The target is a nucleotidyltransferase family protein from Bacteroidota, possibly a single domain of it: MIPQQAAIQHYFGSQPVQKAYLFGSQARGEATTDSDIDILVELEPMVSLFDFVRMKLQLEDLLHLSVDLVSANGLSPHVKPYIDQDKMLIYEKTAN

The starting binder is a nanobody: QVQLQESGGGLVQAGGSLRLSCAASGRIESFKFVGWYRQAPGKERELVATIIGPRTIYYADSVRGRFTIARDNAKNTVYLQMNSLNPEDTAVYYCNAENASFYGSGSPDYWGQGTQVTVSS

A model of the two together, with the target as the first chain:
């Protein structure tokens, strides 16, 4: 995943994303060959649903794997504490 | 509107097993978060197990290794296999399904009415 992390960071650098995290099986080191990649994103304001779906599809093209993209604003409050315990920061937008 | 119906609860001796089922009136596959919660008397409702997206599964520490969650998309059903039950597992168990809300808090979520599980010592 280290080589693909640079590609992911480069992609998010051109997107309306403030932070992105890996979670799920990839973050726990339990991924198999065909595992989805679970990504949690903190989005800039005013991102549309169309933009969100576009990012999912473009990430899938980039990575050649299924991507499960979850926005931080849409994260279930029931599930959030569990994801917060094992999520792994993979991108953070730099200030100016 | 989606309805969830739990079944399979009951009285069981410590060390025993039960299998809970949650039948959905819609496509269970379409929900981002599907899981089981429980509430014992005088306690807050707590997560037991959840499936996030297609394959991500989380278990509460107290049930890991004893309980297994599974989803059968063809039957629109989520299962909770509970093995090695102990009296501390006594609670009302609830099925929950929830889509992610893209634009903020307040995702619509759906709950079943609950099924009682009682484990005697």
């Amino acid at each position: 995943m280290i080589p693909q992390q640079a590609a992911i960071q480069h992609y998010f650098g051109s997107q309306p994303v403030q932070k992105a995290y890996l979670f799920g099986s990839q973050a726990r080191g339990e991924a198999t060959t065909d595992s989805d990649i679970d990504i949690l994103v903190e989005l800039e304001p005013m991102v549309s649903l169309f933009d969100f779906v576009r990012m999912k599809l473009q990430l899938e093209d980039l990575l050649h794997l299924s991507v499960d993209l979850v926005s931080a604003n849409g994260l279930s409050p029931h599930v959030k504490p569990y994801i917060d315990q094992d999520k792994m920061l993979i991108y953070e937008k730099t200030a100016n | 509107q989606v309805q969830l119906q739990e079944s399979g609860g009951g009285l069981v001796q410590a060390g025993g097993s039960l299998r809970l089922s949650c039948a959905a009136s819609g496509r269970i596959e379409s929900f981002k978060f599907v899981g089981w919660y429980r509430q014992a008397p005088g306690k807050e409702r707590e997560l037991v197990a959840t499936i996030i997206g297609p394959r991500t599964i989380y278990y509460a520490d107290s049930v890991r290794g004893r309980f297994t969650i599974a989803r059968d998309n063809a039957k629109n059903t989520v299962y909770l296999q509970m093995n090695s039950l102990n009296p501390e597992d006594t609670a009302v168990y609830y099925c929950n399904a929830e889509n992610a809300s893209f634009y903020g808090s307040g995702s619509p979520d759906y709950w079943g009415q609950g099924t009682q599980v009682t484990v005697s010592s």

The site combines acidic residues (the target's Asp34, Asp36, Asp38 and Asp68), a helical face (Val79, Tyr82, Ile83 and Asp86) and a hydrophobic patch (Leu43, Val47, Leu49 and Phe52). The nanobody's CDR2 reaches the first two, and CDR3 covers the third. Numbering runs sequentially along each chain, not by an antibody scheme.

All structures and effects described here come from computational prediction, not measurement. Each mutant is built on and compared with the reference, the best design so far.

## Mutant 1: I52T/Y58F/Y103T

In CDR2, Ile52 rests on the target's Val79 and Ile83, while Tyr58 lies against its Tyr82 and hydrogen-bonds to its Asp86. In CDR3, Tyr103 bonds to the target's Leu49 backbone. Together, the replacements hurt predicted binding, and no reliable pose emerges. Losing hydrophobic bulk or either tyrosine hydroxyl could be responsible.

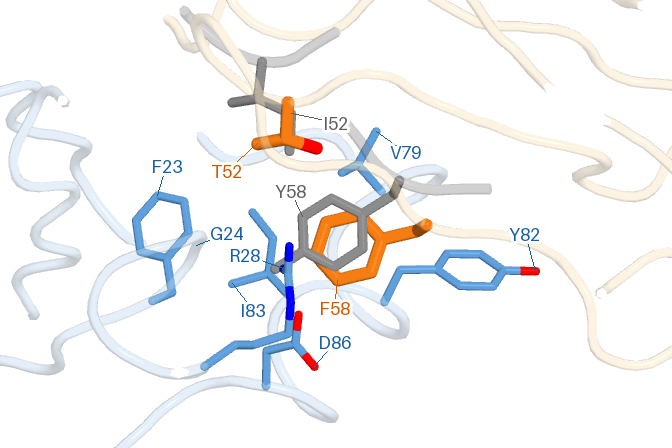
Y58F and I52T near the target's Val79, Tyr82, Ile83 and Asp86, with old side chains gray, new ones orange and target residues blue. Only one of the repeated predictions is pictured each time, with dashes for its possible hydrogen bonds; the text counts only contacts that most of the models share.

## Mutant 2: K32S/R55E/S105G

Lys32 in CDR1 forms a salt bridge with the target's Asp68, Arg55 in CDR2 bonds to its Asp34 backbone, and Ser105 in CDR3 grazes its Asn73. Predicted binding goes down, and the placement becomes uncertain. Removing positive charge and adding a carboxylate beside an acidic surface is a plausible cause, though no replacement is isolated.

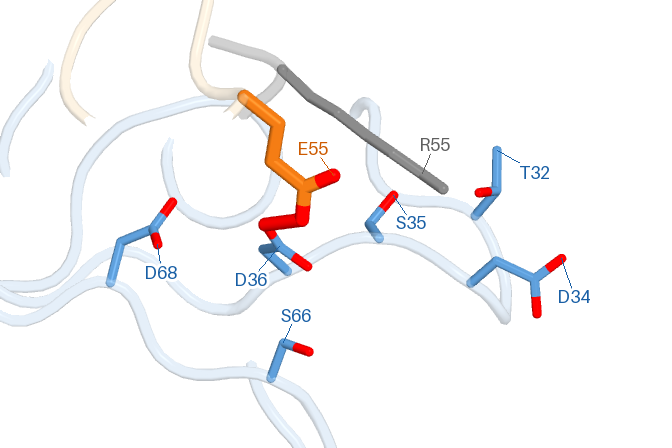
R55E near the target's Asp34, Asp36 and Asp68.

## Mutant 3: A100Q

Ala100 in CDR3 only brushes the target's Gly74. This mutant is predicted to be about on par with the reference and is not kept. The glutamine reaches the target's Val70 and Gly74 and bonds to its Ser71 backbone, while the binder's Tyr58 picks up the target's Phe23. There seems to be room here, but the added contacts bring no clear gain.

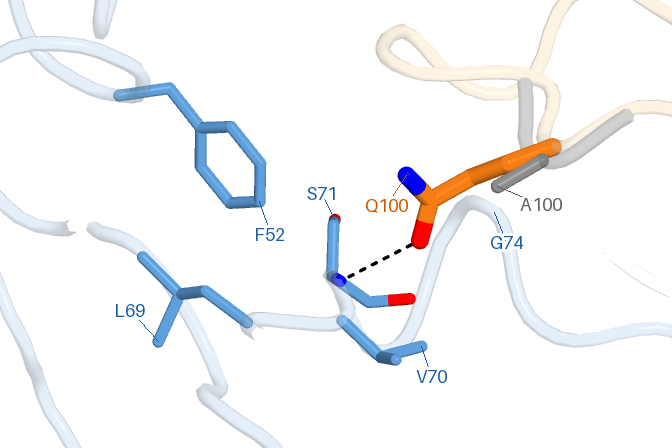
A100Q with the target's Val70, Ser71 and Gly74.

## Mutant 4: F33S/Y58L/F102L

Phe33 in CDR1 sits on the target's Leu75, Ser76 and Val79, Tyr58 on its helical face, and Phe102 in CDR3 on its hydrophobic patch. The mutant is expected to bind worse than the reference, and no dependable complex results. Removing these aromatic rings together probably strips away too much packing surface.

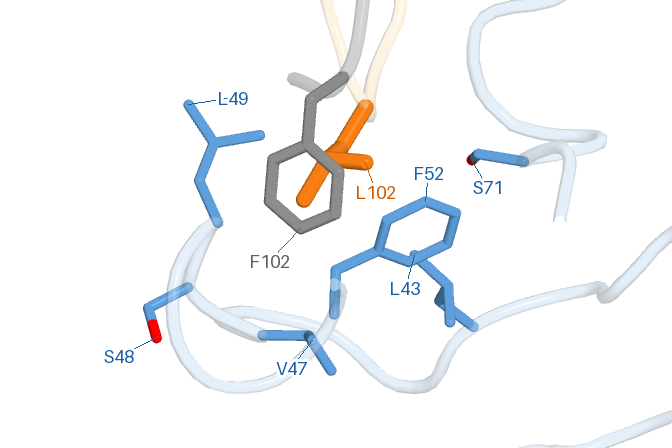
F102L with the target's Leu43, Val47, Leu49 and Phe52.

## Mutant 5: I52L

This replacement moves the branch point of Ile52, which contacts the target's Val79 and Ile83. The prediction places it below the reference, without a trustworthy pose. Leucine is similarly sized and hydrophobic, so shape seems to matter, either at the interface or in supporting CDR2.

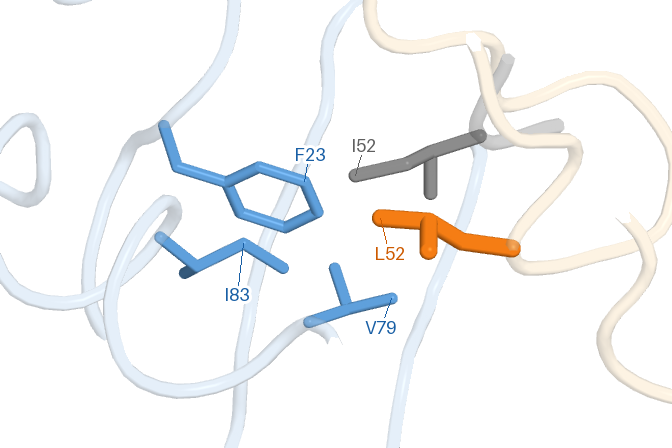
I52L with the target's Phe23, Val79 and Ile83.

## Mutant 6: E98Q

Glu98, at the base of CDR3, touches and hydrogen-bonds to the target's Ser76. The amide version is the weaker predicted binder, and its position on the target is unresolved. In this background the complex may depend on the carboxylate, generally a stronger acceptor than an amide.

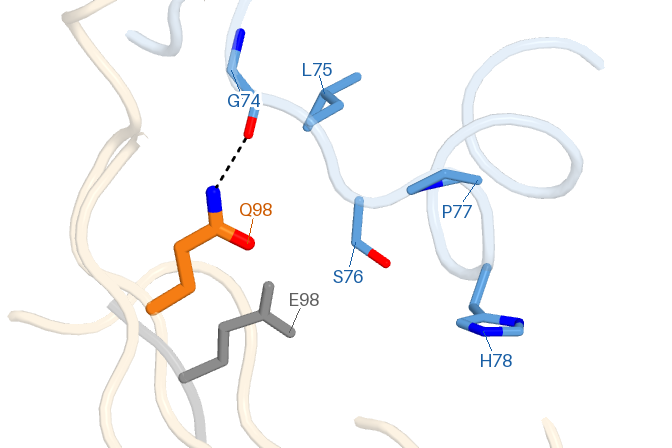
E98Q near the target's Ser76 and His78.

## Mutant 7: T56I

Thr56 in CDR2 hydrogen-bonds to the target's Asp38. Isoleucine hurts modelled binding and leaves no convincing pose. It keeps the branching but lacks the hydroxyl, so it would likely crowd the carboxylate without offering it a donor.

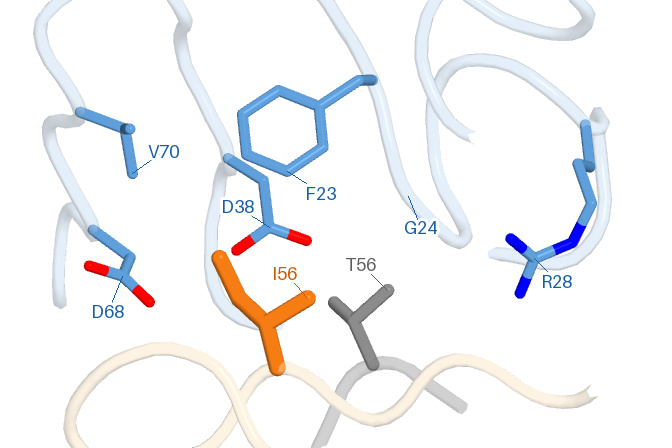
T56I near the target's Phe23, Asp38 and Asp68.

## Mutant 8: K32N/P54R/A100Q

Lys32 pairs with the target's Asp68, Pro54 in CDR2 skims its Asp36 and Asp68, and Ala100 skims its Gly74. Predicted binding goes up, and this mutant becomes the reference.

Asn32 has no persistent contact, but Arg54 forms a salt bridge with the target's Asp36, a hydrogen bond to Ser66 and a backbone hydrogen bond with Asp68. Gln100 meets the target's Phe52 and Val70 and bonds to the backbone of Leu69 and Ser71. The binder's Ile52 also gains the target's Phe23. An arginine among aspartates is an attractive explanation, especially as A100Q alone was neutral, but the credit belongs to the set.

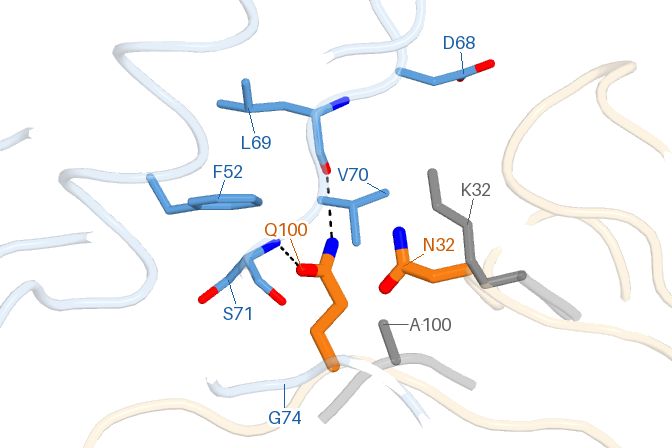
A100Q and K32N with the target's Phe52, Asp68, Leu69, Val70 and Ser71.

## Mutant 9: E98Q

In the new reference, Glu98 still hydrogen-bonds to the target's Ser76. Here the mutant is likely a better binder, and it is carried forward. Gln98 makes only glancing contact with that serine, while the binder's Phe102 gains the target's Leu43 and Ser71. The same replacement lost in mutant 6, so background matters. Perhaps, with new anchors in place, giving up this bond lets CDR3 settle differently.

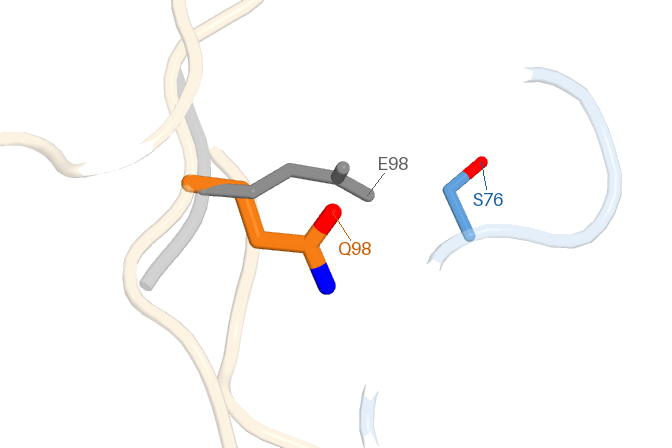
E98Q beside the target's Ser76.

## Mutant 10: I52L

Ile52 now lies against the target's Phe23 and Ile83. Relative to the reference, leucine is expected to bind far worse, and no credible pose is found. As in mutant 5, isoleucine's particular shape appears important.

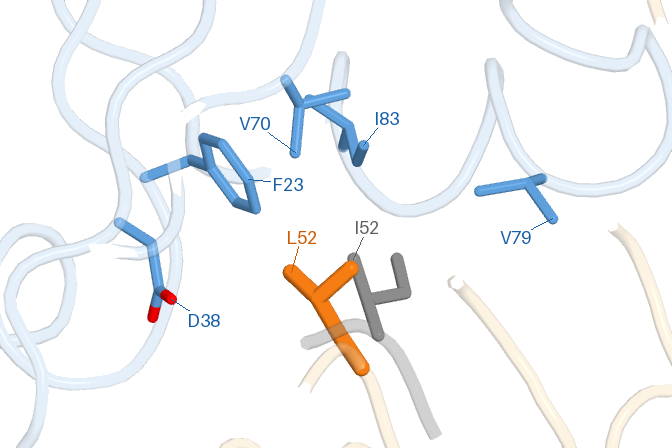
I52L with the target's Phe23, Val79 and Ile83.

## Mutant 11: I52L/S101G/Y103F

Alongside Ile52, this changes Ser101 in CDR3, which shares a main-chain hydrogen bond with the target's Gly74, and Tyr103, which now bonds to the target's Leu43 backbone and touches Glu44, Pro45 and Asn73. The prediction puts the mutant far below the reference, with no reliable placement. I52L alone could account for that, so we learn little about the others.

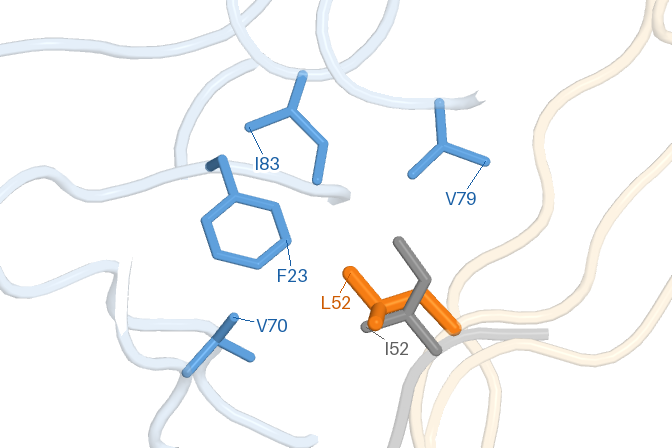
I52L near the target's Phe23, Val70 and Ile83.

## Mutant 12: Y58M

Tyr58 now contacts the target's Phe23, Tyr82 and Ile83, and hydrogen-bonds to Asp86 and the Gly24 backbone. The methionine mutant is much the weaker predicted binder, and its pose is uncertain. A flexible thioether probably cannot replace a flat ring tipped with a hydroxyl.

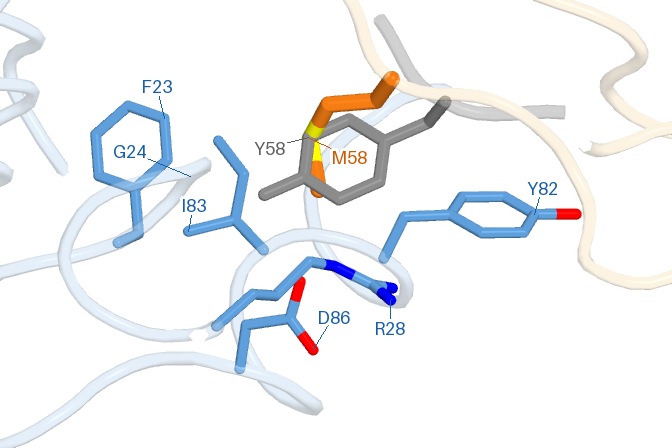
Y58M with the target's Phe23, Gly24, Tyr82, Ile83 and Asp86.

## Mutant 13: S101G/Y103F

Ser101 and Tyr103 hold CDR3 against the target's Gly74 and its Leu43 to Pro45 stretch, respectively. Replacing both hurts predicted binding. Gly101 only grazes the target's Gly74, Phe103 makes slight contact with its Leu49, and the binder's Gln100 loses its bonds to the target backbone. The loop appears to loosen, possibly for want of the tyrosine hydroxyl.

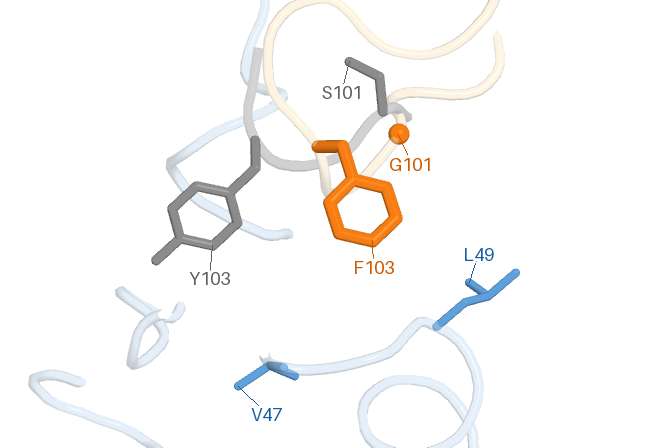
Y103F and S101G near the target's Val47 and Leu49, with the old binder laid onto the new pose.

## Mutant 14: S101G/P108E

Ser101 has its main-chain bond to the target's Gly74, while Pro108, later in CDR3, has no lasting target contact. Predicted binding goes up sharply, giving a new reference.

Neither new residue holds a steady contact, so direct interactions do not explain the gain. Their neighbours shift: Gln100 settles on the target's Ser71, Phe102 adds its Ser48, and Tyr103 trades its Pro45 for Met46. Adding glycine and removing proline may free the loop to seat better, but neither replacement is tested alone.

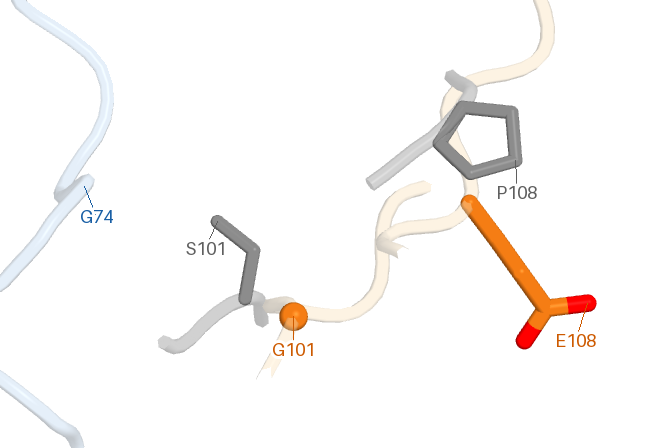
S101G and P108E, with the target's Gly74.

## Mutant 15: N32D/F33L/Y103I

Asn32 lightly touches the target's Leu69 and Val70, and Phe33 rests on its Val70 and Leu75. Tyr103 lies on the target's Met46 and shares a main-chain bond with Val47. This mutant is likely a far poorer binder than the reference. Asp32 makes no stable contact, Leu33 moves to the target's Val79, and Ile103 keeps Met46 but loses the Val47 bond. Smaller side chains and extra negative charge near an acidic surface could both contribute.

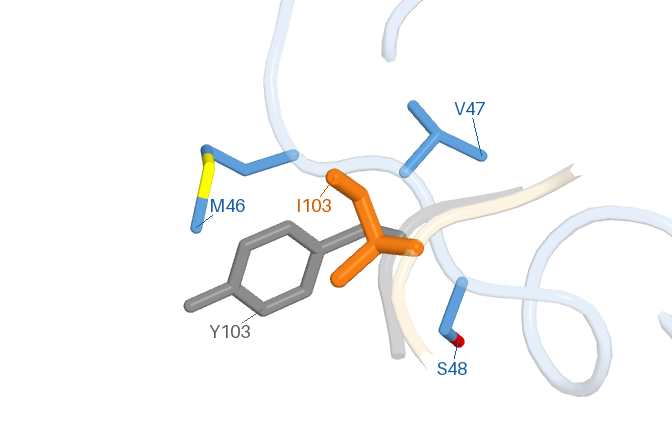
Y103I with the target's Met46, Val47 and Ser48.

## Mutant 16: Y103F

This removes only the hydroxyl from Tyr103, the partner of the target's Met46 and Val47. The mutant is expected to bind far worse than the reference. Yet Phe103 keeps both the packing and the main-chain bond, and changes elsewhere are small. The hydroxyl seems to matter, but the contacts do not show why.

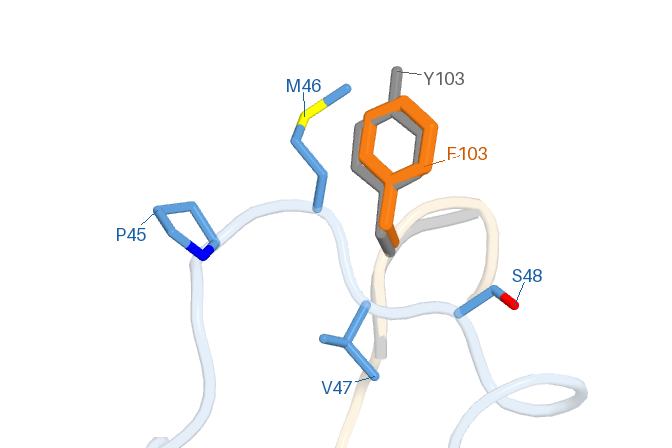
Y103F with the target's Pro45, Met46 and Val47.

## Mutant 17: F102W

Phe102 nestles among the target's Leu43, Ser48, Leu49, Phe52 and Ser71. Tryptophan falls far below the reference in the prediction, with no convincing complex. The indole is probably too large for a space that suits a phenyl ring.

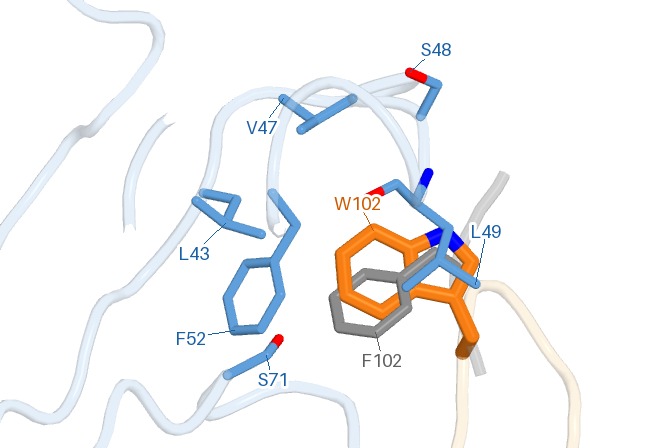
F102W with the target's Leu43, Leu49, Phe52 and Ser71.

## Mutant 18: Y58H/Y103N/S105M

Tyr58 spans the target's Phe23, Gly24 and helical face, Tyr103 sits at its Met46 and Val47, and Ser105 brushes its Leu49. The mutant is by far the weaker predicted binder, and cannot be placed with confidence. Both tyrosines have already proved sensitive to replacement, so their loss is the likelier cause, and S105M cannot be judged separately.

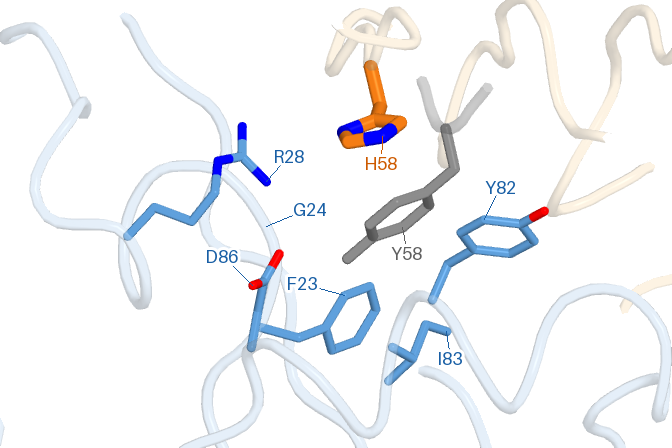
Y58H with the target's Phe23, Gly24, Tyr82 and Asp86.

## The final design

The best design is mutant 14, carrying K32N/P54R/E98Q/A100Q/S101G/P108E relative to the start: QVQLQESGGGLVQAGGSLRLSCAASGRIESFNFVGWYRQAPGKERELVATIIGRRTIYYADSVRGRFTIARDNAKNTVYLQMNSLNPEDTAVYYCNAQNQGFYGSGSEDYWGQGTQVTVSS

Its interface is modelled with confidence, and it is predicted to bind far better than the starting nanobody.

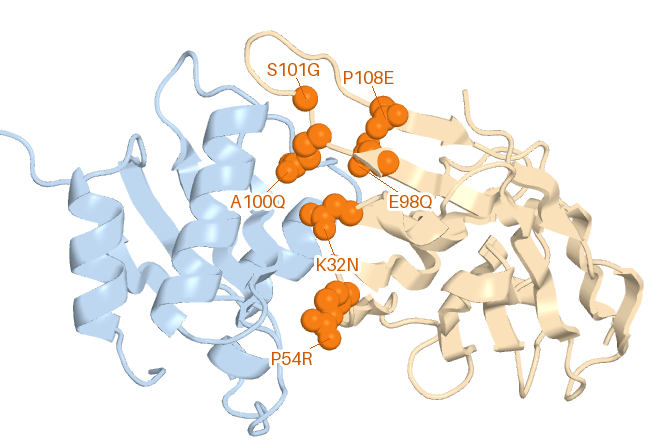
The final complex, with the target pale blue, the binder pale orange and side chains that differ from the start as orange spheres.

## What this target wants

In CDR2, the predictions favor isoleucine at 52 against the target's Phe23 and Ile83, a hydroxyl at 56 for its Asp38, and tyrosine at 58 to combine ring packing with hydrogen bonds to its Gly24 and Asp86. Arginines at 54 and 55 complement the target's Asp36, though neither is tested alone.

In CDR3, they favor phenylalanine at 102 in the hydrophobic patch and tyrosine at 103 on the target's Met46. Gln100, bonded to the target's Ser71 backbone, and the Gly101/Glu108 pair are supported in combination, while Gln98 helps only in the later background. The binder's Phe33 adds packing on the target's Val70 and Leu75, and framework Tyr37 and Leu47 rest on its His78 and Tyr82.

The predictions disfavor even conservative changes at the anchors: leucine at 52, isoleucine at 56, methionine at 58, tryptophan at 102 and phenylalanine at 103. Acidic residues at 32 or 55 also look unfavorable, although that evidence comes only from combined replacements.